The target is adenosylmethionine-8-amino-7-oxononanoate aminotransferase from Planctomycetota: MAAKITGSVVDISPSGDLITDLTAERLVGIGHSEETKIVVDDEFETFGIYGPEHQQPEMTLIAILEDGQPLRLHLVSDSASMMLGVKKGAPVQVH

The starting antibody Fv, with each chain numbered sequentially: VH: QVQLVQSGAEVKKPGSSVKVSCKASGGRFSRLSISWVRQAPGQGLEWMGGIIIRIDKANYAQKFQGRVTITADESTSTAYMELSSLRSEDTAVYYCARAVAIRTPFGFWGQGTLVTVSS VL: DIQMTQSPSSLSASVGDRVTITCRASQSNRRGLNWYQQKPGKAPKLLIYAGRILQSGVPSRFSGSGSGTDFTLTISSLQPEDFATYYCQQSLGWTVTFGQGTKVEIK

Predicted complex (target, then binder):
């Protein structure tokens, strides 16, 4: 079982992505697979940690981890911040 | 935790309209995405449409475009589905369901509302 | 339009059998399909989402697999409470589509 880790939203990108404090280093031990569960603001669930070339369908909430950048939550073709009403300080759990 | 309670069964004549309610409790209503799914007797599930309450945006299946209206009332924590110009083939159980993300999957369902359309 | 075809439309099986239900989508979906169980007179219940993720409280005898257009729900050892109708479901853009259902009956 992957270890539970909790971070938070620390910034909102211009496109509305939720930027977290969950770096690749902090995510050691929980794998980067399509089965990793992420819970945003105790309410919104998604599965998988993807690269920036994820090819996921529009209106899908996904987690993206790029080299040298922390985990971010992205709503394909829209603003995650505006659509979900999630702001800086919101908790982000990874299972 | 989120509970969805629907209005009671209805009997309607062809040509009339029906408005089914779906009252939510246990959560923040404005953050819900509510869909309506119907099931005719002996048939499968059919998505009719849904609403993202936070932005007051409803989208409909093409089959129902022009006949269905989905709304939400934040003051009563209630979503509504209204289907007009009823026909006998609209006889079905109508479910409301809450998505765990924006549109799907449907993790929480109302108990269903039977609408019978007969002359 | 997205079309979903489940196979078979019905099947008879005994307790302990391995049951396999397939779902074919007319368009590829990299997210995977959702699967629901429905018993008579009850609302559907979410079993699996994103192709293979078990919903909390769902027994491990249920599993999902597949990619692209072909997806499978497997029940490794059928139990008495598993006699129900099963639906796959896909969303693409704003459209949500269910398969027509597979009824699993006791033999």
């Amino acid at each position: 079982m992957a270890a539970k880790i909790t971070g938070s939203v620390v910034d909102i990108s211009p496109s509305g992505d939720l930027i977290t404090d969950l770096t690749a280093e902090r995510l050691v031990g929980i794998g980067h697979s399509e089965e990793t569960k992420i819970v945003v603001d105790d309410e919104f669930e998604t599965f998988g940690i993807y690269g920036p070339e994820h090819q996921q369908p529009e209106m899908t909430l996904i987690a993206i981890l790029e080299d040298g950048q922390p985990l971010r939550l992205h709503l394909v073709s829209d603003s995650a911040s505006m659509m979900l009403g999630v702001k800086k300080g919101a908790p982000v759990q990874v299972h | 935790q989120v509970q969805l309670v629907q209005s009671g069964a209805e009997v309607k004549k062809p040509g009339s309209s029906v408005k089914v309610s779906c009252k939510a409790s246990g959560g923040r209503f404005s953050r819900l995405s509510i869909s309506w799914v119907r099931q005719a007797p002996g048939q499968g599930l059919e998505w009719m449409g849904g609403i993202i309450i936070r932005i007051d945006k409803a989208n409909y299946a093409q089959k129902f475009q022009g006949r269905v209206t989905i709304t939400a009332d934040e003051s009563t924590s209630t979503a509504y589905m209204e289907l007009s110009s009823l026909r006998s083939e609209d006889t079905a159980v109508y479910y409301c369901a809450r998505a765990v993300a924006i549109r799907t999957p449907f993790g929480f369902w109302g108990q269903g509302t039977l609408v019978t359309v007969s002359s | 339009d997205i079309q979903m075809t489940q196979s078979p439309s019905s099947l008879s099986a005994s307790v302990g059998d391995r049951v396999t239900i397939t779902c074919r989508a007319s368009q590829s979906n990299r997210r995977g399909l959702n699967w629901y169980q429905q018993k008579p007179g009850k609302a559907p219940k979410l079993l699996i989402y994103a192709g293979r993720i078990l919903q909390s409280g769902v027994p491990s005898r249920f599993s999902g697999s597949g990619s692209g257009t072909d997806f499978t729900l497997t029940i490794s050892s059928l139990q008495p409470e598993d006699f129900a109708t099963y639906y796959c479901q896909q969303s693409l853009g704003w459209t949500v589509t269910f398969g027509q259902g597979t009824k699993v009956e006791i033999k």

All structures and effects here come from comparing computed models of the complex, not from measurement.

Light-chain p.Leu92Trp: essentially no change in predicted binding. Leucine and tryptophan both rest against target Pro57, so the larger ring finds no new partner. The starting design remains the baseline.

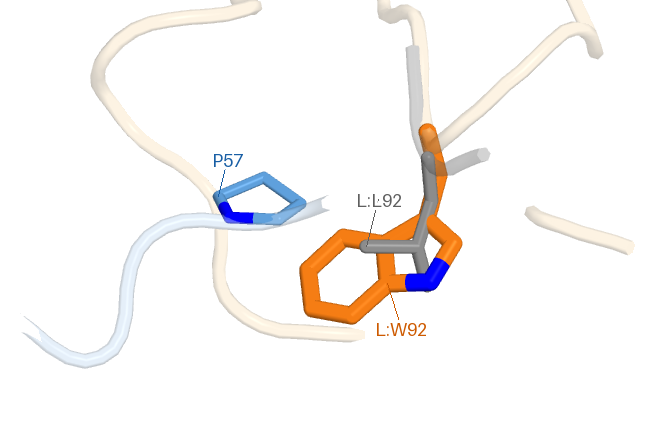
Light-chain p.Leu92Trp beside target Pro57, with the old side chain gray, the new one orange and the target blue. Only one of the repeated predictions is pictured each time, with dashes for its possible hydrogen bonds; only those that persist from model to model count as bonds in the text.

Probably, heavy-chain p.Ile102Ala + light-chain p.Arg52Phe leaves the antibody binding more tightly. Alanine gives up isoleucine's contact with target Leu84, while phenylalanine trades a salt bridge to target Glu35 for packing against Glu34. Heavy-chain Val100 also reaches target Phe44. Neither change can be credited alone, and both enter the baseline.

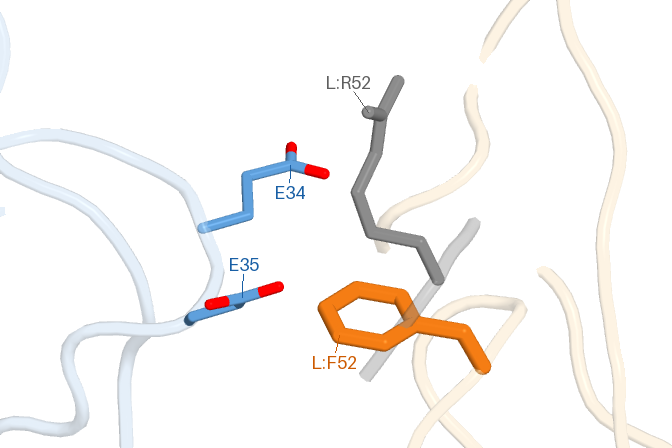
Light-chain p.Arg52Phe with target Glu34 and Glu35.

If the binder undergoes heavy-chain p.Ala101Ser, its complex is predicted to form far less readily. This CDR-H3 alanine lies against target Phe44, where a hydroxyl may be unwelcome in the present setting. The variant cannot be placed reliably, so the cause is uncertain. The baseline stands.

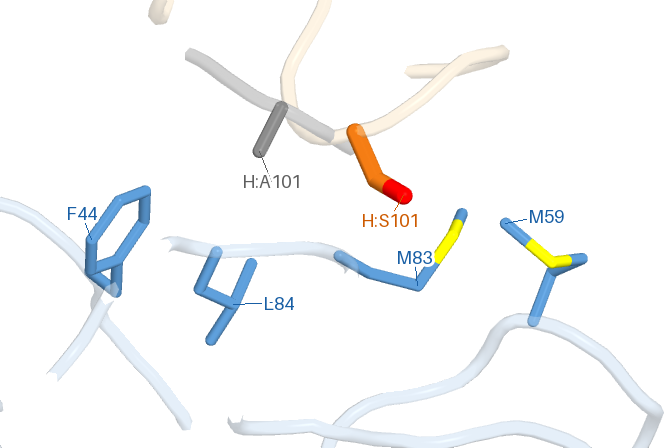
Heavy-chain p.Ala101Ser overlaid on the earlier pose, near target Phe44 and Leu84.

Provided light-chain p.Tyr49Phe + p.Phe52Tyr + p.Leu92Thr is present, the binder's hold is expected to loosen sharply. The original residues touch target Phe47, Glu34 and Pro57, respectively, and light-chain Tyr49 also hydrogen-bonds to target Glu45. Removing that hydroxyl may matter, but there is no dependable pose to check. The set is dropped.

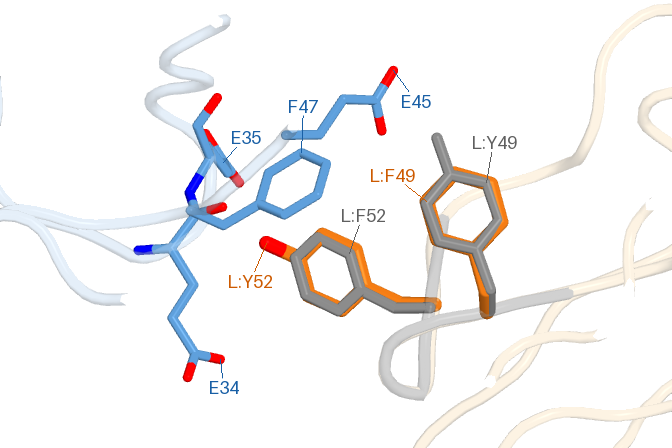
Light-chain p.Tyr49Phe + p.Phe52Tyr overlaid on the earlier pose, with target Glu34, Glu35, Glu45 and Phe47.

Light-chain p.Arg31Asn: a better predicted binder, and the new baseline. Arginine forms a salt bridge with target Glu34 and hydrogen bonds with Thr46, Tyr50, Gln56 and the Phe47 backbone. Asparagine keeps the backbone bond and settles against target Phe47, as does light-chain Phe52. A close fit there seems to outweigh arginine's wider network.

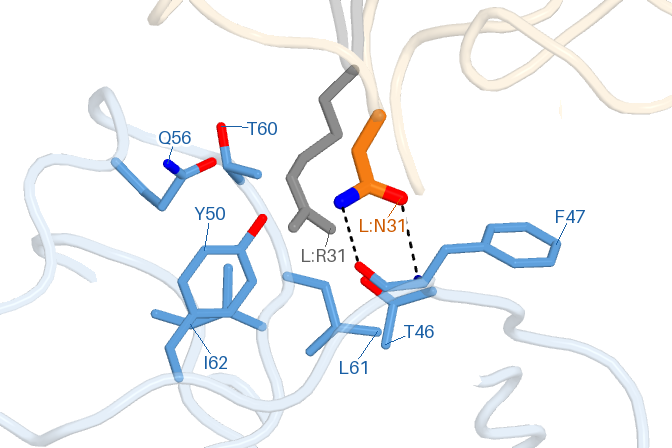
Light-chain p.Arg31Asn among target Thr46, Phe47, Tyr50 and Gln56.

Heavy-chain p.Arg103Lys + light-chain p.Gly93Glu probably leaves the antibody binding much less tightly. Lysine meets target Thr60, whereas arginine only grazes Met59. Glycine's backbone hydrogen bond to target Glu58 gives way to a glutamate pressed against that same acidic residue, suggesting charge repulsion. Neither change is kept.

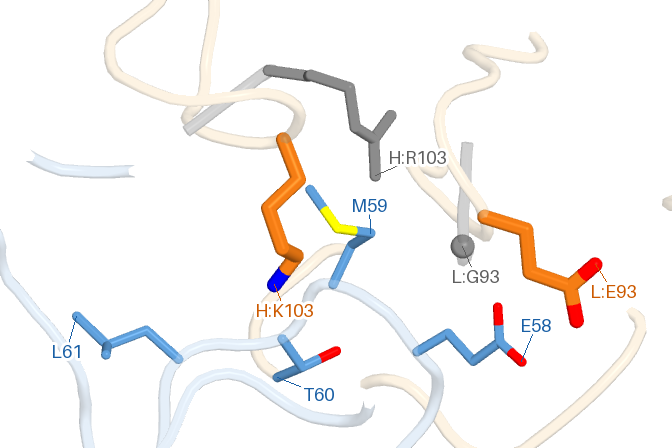
Heavy-chain p.Arg103Lys + light-chain p.Gly93Glu near target Glu58, Met59 and Thr60.

With heavy-chain p.Ile55Arg + p.Arg103Gly + light-chain p.Asn31Gly, the complex is expected to form much less readily. The new arginine preserves contact with target Met83 and adds a salt bridge to Asp78, but neither glycine engages the target. Light-chain positions 31 and 52 both lose target Phe47, a plausible cost. The baseline is unchanged.

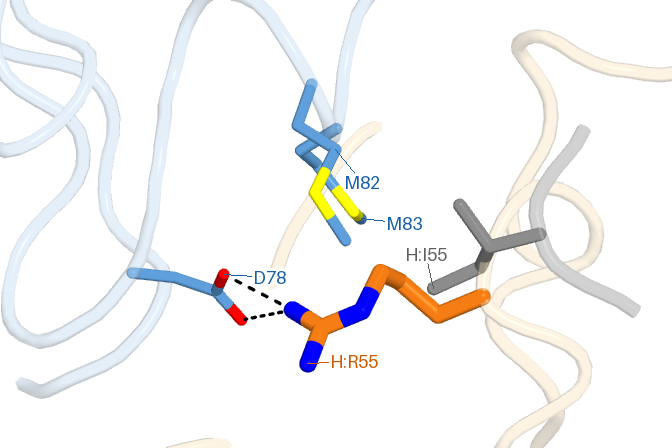
Heavy-chain p.Ile55Arg with target Asp78, Met82 and Met83.

Once light-chain p.Asn29Ile + p.Phe52Lys is present, the modelled hold loosens greatly. Isoleucine loses asparagine's contact with target Pro57. Lysine pairs with target Glu35 but abandons Phe47, whose backbone bond to light-chain Asn31 also disappears. Again, a new salt bridge apparently cannot offset the losses, and the pair is discarded.

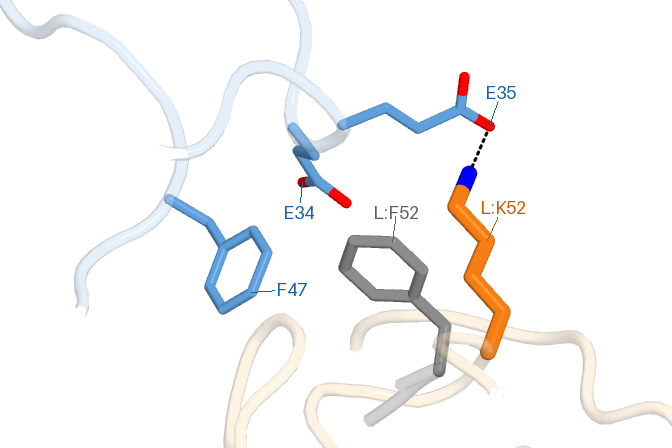
Light-chain p.Phe52Lys beside target Glu34, Glu35 and Phe47.

Heavy-chain p.Ile52Leu + light-chain p.Arg30Leu: a far worse binder in the prediction. Heavy-chain position 52 only skims the target with either residue. Light-chain position 30 exchanges its salt bridge to target Glu34 for nonpolar contact, probably a poor match for a carboxylate. The baseline stays.

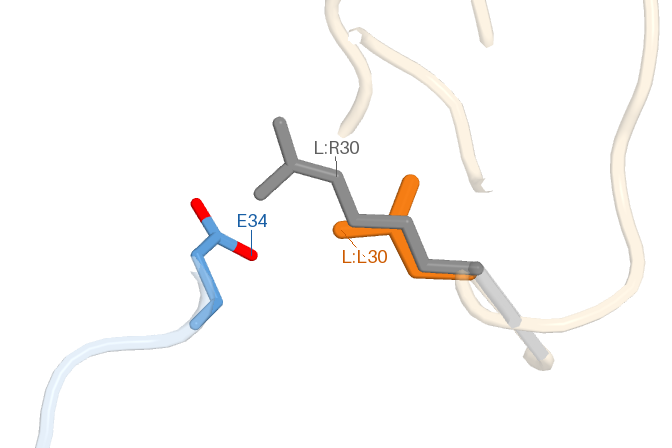
Light-chain p.Arg30Leu next to target Glu34.

Probably, heavy-chain p.Ala101Ser + light-chain p.Ile53Ala + p.Leu92Trp leaves the antibody binding more tightly. Serine brushes target Phe44 in place of alanine's current contact with Leu84, while the light-chain positions keep their target partners, Phe47 and Pro57. These contacts do not explain the gain. All three changes carry forward, although the serine alone was very harmful and the tryptophan neutral on earlier baselines: context appears to matter.

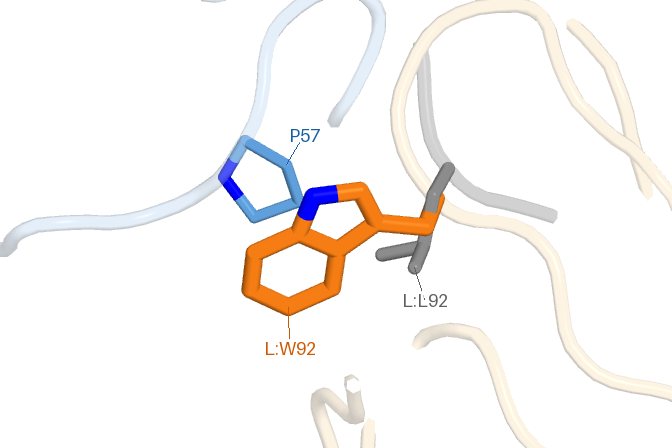
Light-chain p.Leu92Trp at target Pro57.

If the binder undergoes heavy-chain p.Arg103Asn + light-chain p.Trp94Gly, its complex is predicted to form more readily. Asparagine replaces arginine's contact with target Met59 by touching Thr60 and hydrogen-bonding to the Leu61 backbone. Glycine largely surrenders tryptophan's contacts with target Glu58, Met59 and Met83. Less bulk may let the loops seat better, and both changes join the baseline.

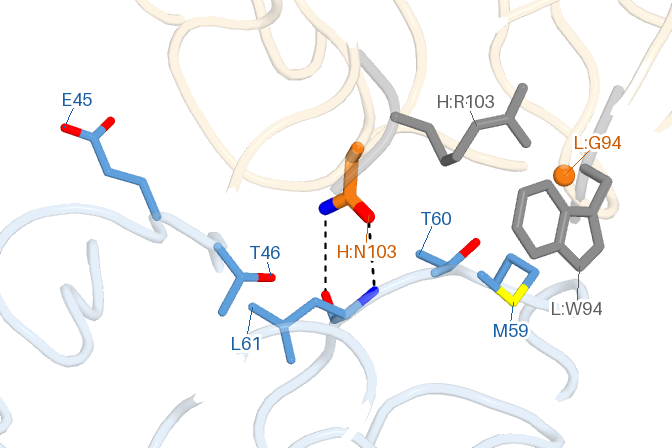
Heavy-chain p.Arg103Asn + light-chain p.Trp94Gly near target Met59, Thr60 and Leu61, with the old binder overlaid on the new pose.

Provided heavy-chain p.Asn103Asp + light-chain p.Tyr49Met + p.Phe52Ile is present, the predicted hold weakens drastically. No trustworthy pose emerges, leaving only chemical inference. Aspartate lacks asparagine's hydrogen-bond donor for the target Leu61 backbone, methionine lacks the hydroxyl for target Glu45, and both aromatic rings against target Phe47 are removed. None is retained.

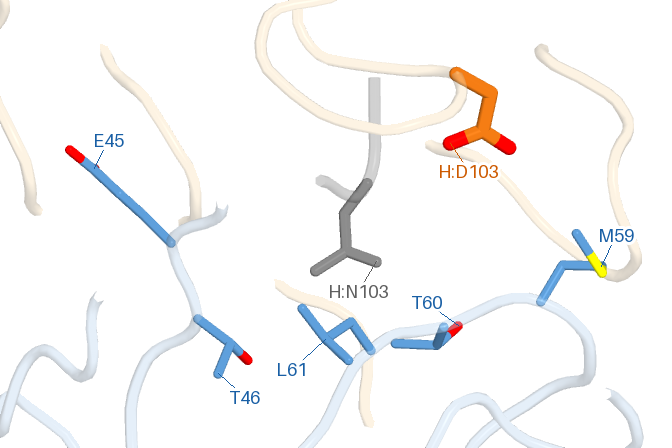
Heavy-chain p.Asn103Asp overlaid on the earlier pose, with target Glu45, Thr60 and Leu61.

Heavy-chain p.Arg54Lys + light-chain p.Asn29Arg + p.Ala53Ser: a much poorer predicted binder. Lysine keeps the charge but loses arginine's hydrogen bonds to the backbone of target Met82 and Met83, perhaps because it lacks the forked guanidinium group. Serine scarcely reaches target Phe47, where alanine sits closely. The new arginine adds target Thr60 to the Pro57 contact, but the baseline stands.

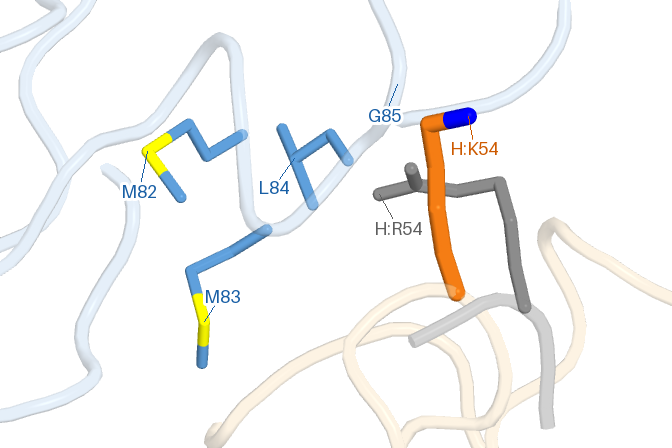
Heavy-chain p.Arg54Lys alongside target Met82, Met83, Leu84 and Gly85.

Heavy-chain p.Ile53Val + p.Asp56Gly + light-chain p.Trp92Tyr probably leaves the antibody binding about as tightly. Neither heavy-chain position has a lasting target contact before or after, and tyrosine covers target Pro57 as tryptophan does. This step is not carried forward.

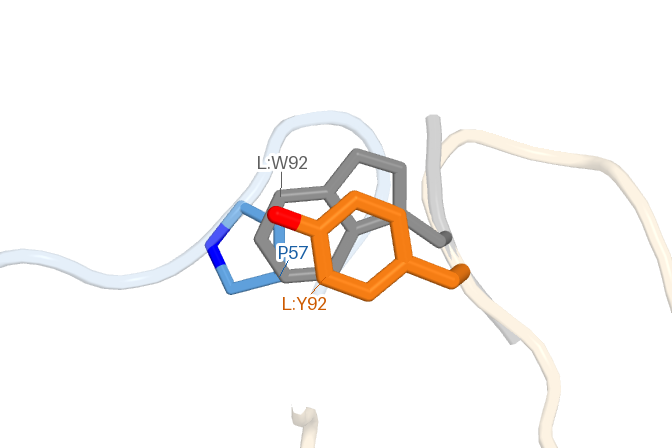
Light-chain p.Trp92Tyr beside target Pro57.

With heavy-chain p.Ser101Gln + light-chain p.Tyr49Asp, the complex is expected to form far less readily. In the baseline, serine hydrogen-bonds to the backbone of target Glu45 and tyrosine to its side chain. Aspartate could repel that glutamate and glutamine could crowd it, though the variant's placement is too uncertain to tell. Both are dropped.

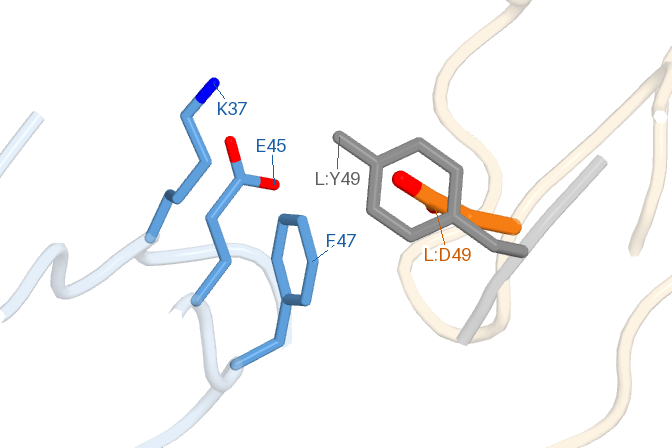
Light-chain p.Tyr49Asp overlaid on the earlier pose, near target Lys37, Glu45 and Phe47.

Provided heavy-chain p.Ile52Trp + p.Ala99Glu + light-chain p.Tyr49Arg is present, the binder's hold is predicted to tighten. Where isoleucine only grazes target Met83, tryptophan spreads across Met59, Met83 and Leu84. Arginine gives up target Phe47 but turns tyrosine's hydrogen bond with Glu45 into a salt bridge. Heavy-chain position 99 makes no stable contact either way. Hydrophobic packing and charge pairing may both contribute, and all three changes enter the baseline.

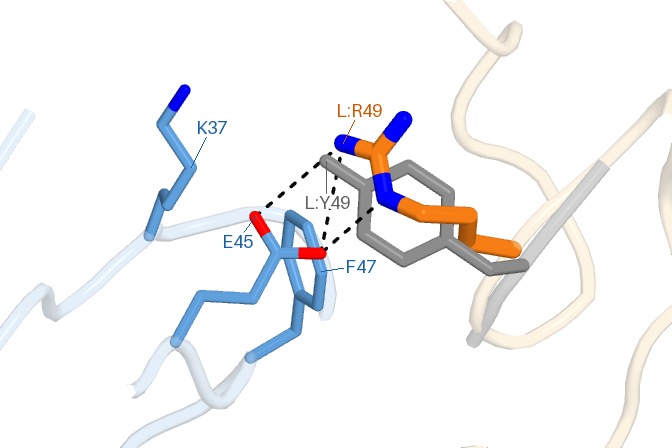
Light-chain p.Tyr49Arg with target Lys37, Glu45 and Phe47.

Heavy-chain p.Arg54Ile + p.Asn103Tyr + light-chain p.Arg30Ile: a far weaker binder as modelled. The heavy-chain replacements touch target Met83 and Thr60 but forfeit hydrogen bonds to the backbone of Met82, Met83 and Leu61. The light-chain isoleucine loses the salt bridge to target Glu34. Packing seems a poor substitute for these polar links, and the set is rejected.

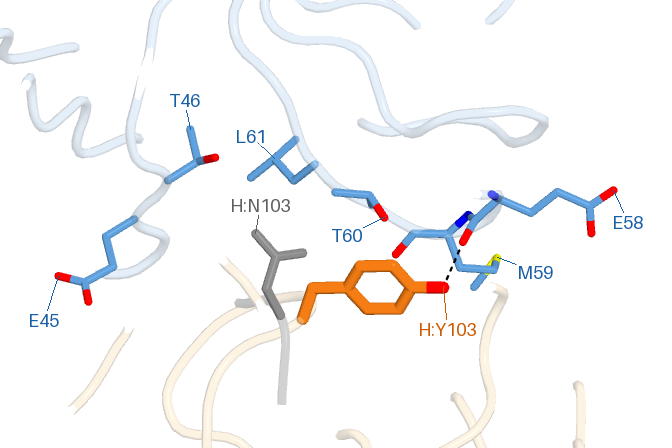
Heavy-chain p.Asn103Tyr near target Met59, Thr60 and Leu61.

The best design is the baseline reached in step 16, predicted to bind far better than the start: VH: QVQLVQSGAEVKKPGSSVKVSCKASGGRFSRLSISWVRQAPGQGLEWMGGIWIRIDKANYAQKFQGRVTITADESTSTAYMELSSLRSEDTAVYYCAREVSANTPFGFWGQGTLVTVSS VL: DIQMTQSPSSLSASVGDRVTITCRASQSNRNGLNWYQQKPGKAPKLLIRAGFALQSGVPSRFSGSGSGTDFTLTISSLQPEDFATYYCQQSWGGTVTFGQGTKVEIK

It carries heavy-chain p.Ile52Trp + p.Ala99Glu + p.Ala101Ser + p.Ile102Ala + p.Arg103Asn and light-chain p.Arg31Asn + p.Tyr49Arg + p.Arg52Phe + p.Ile53Ala + p.Leu92Trp + p.Trp94Gly.

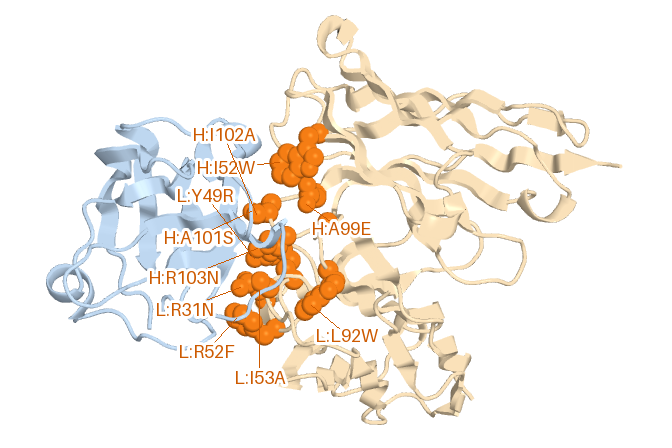
The final complex, with the target pale blue, the binder pale orange and the changed side chains as orange spheres.

The predictions favor a binder that covers two hydrophobic patches on this target. Light-chain Phe52 and the small Ala50 and Ala53 surround target Phe47, while heavy-chain Trp52 and Ile55 cover the area around target Met83. Light-chain position 92 is more forgiving, accepting leucine, tryptophan or tyrosine against target Pro57.

They also favor positive charges opposite the target's acids: light-chain Arg30 for Glu34, light-chain Arg49 for Glu45, heavy-chain Arg31 for Asp41 and Glu43, and heavy-chain Lys57 for Asp78. Exposed target backbone is best met by hydrogen-bonding side chains, namely asparagine at light-chain 31 and heavy-chain 103, arginine at heavy-chain 54 and, in a suitable context, serine at heavy-chain 101.

The models disfavor acidic residues facing target Glu45 or Glu58, nonpolar replacements for these polar anchors, and salt bridges gained while the grip on target Phe47 comes apart. Most of these preferences are inferred from grouped changes, so each needs rechecking on a new baseline.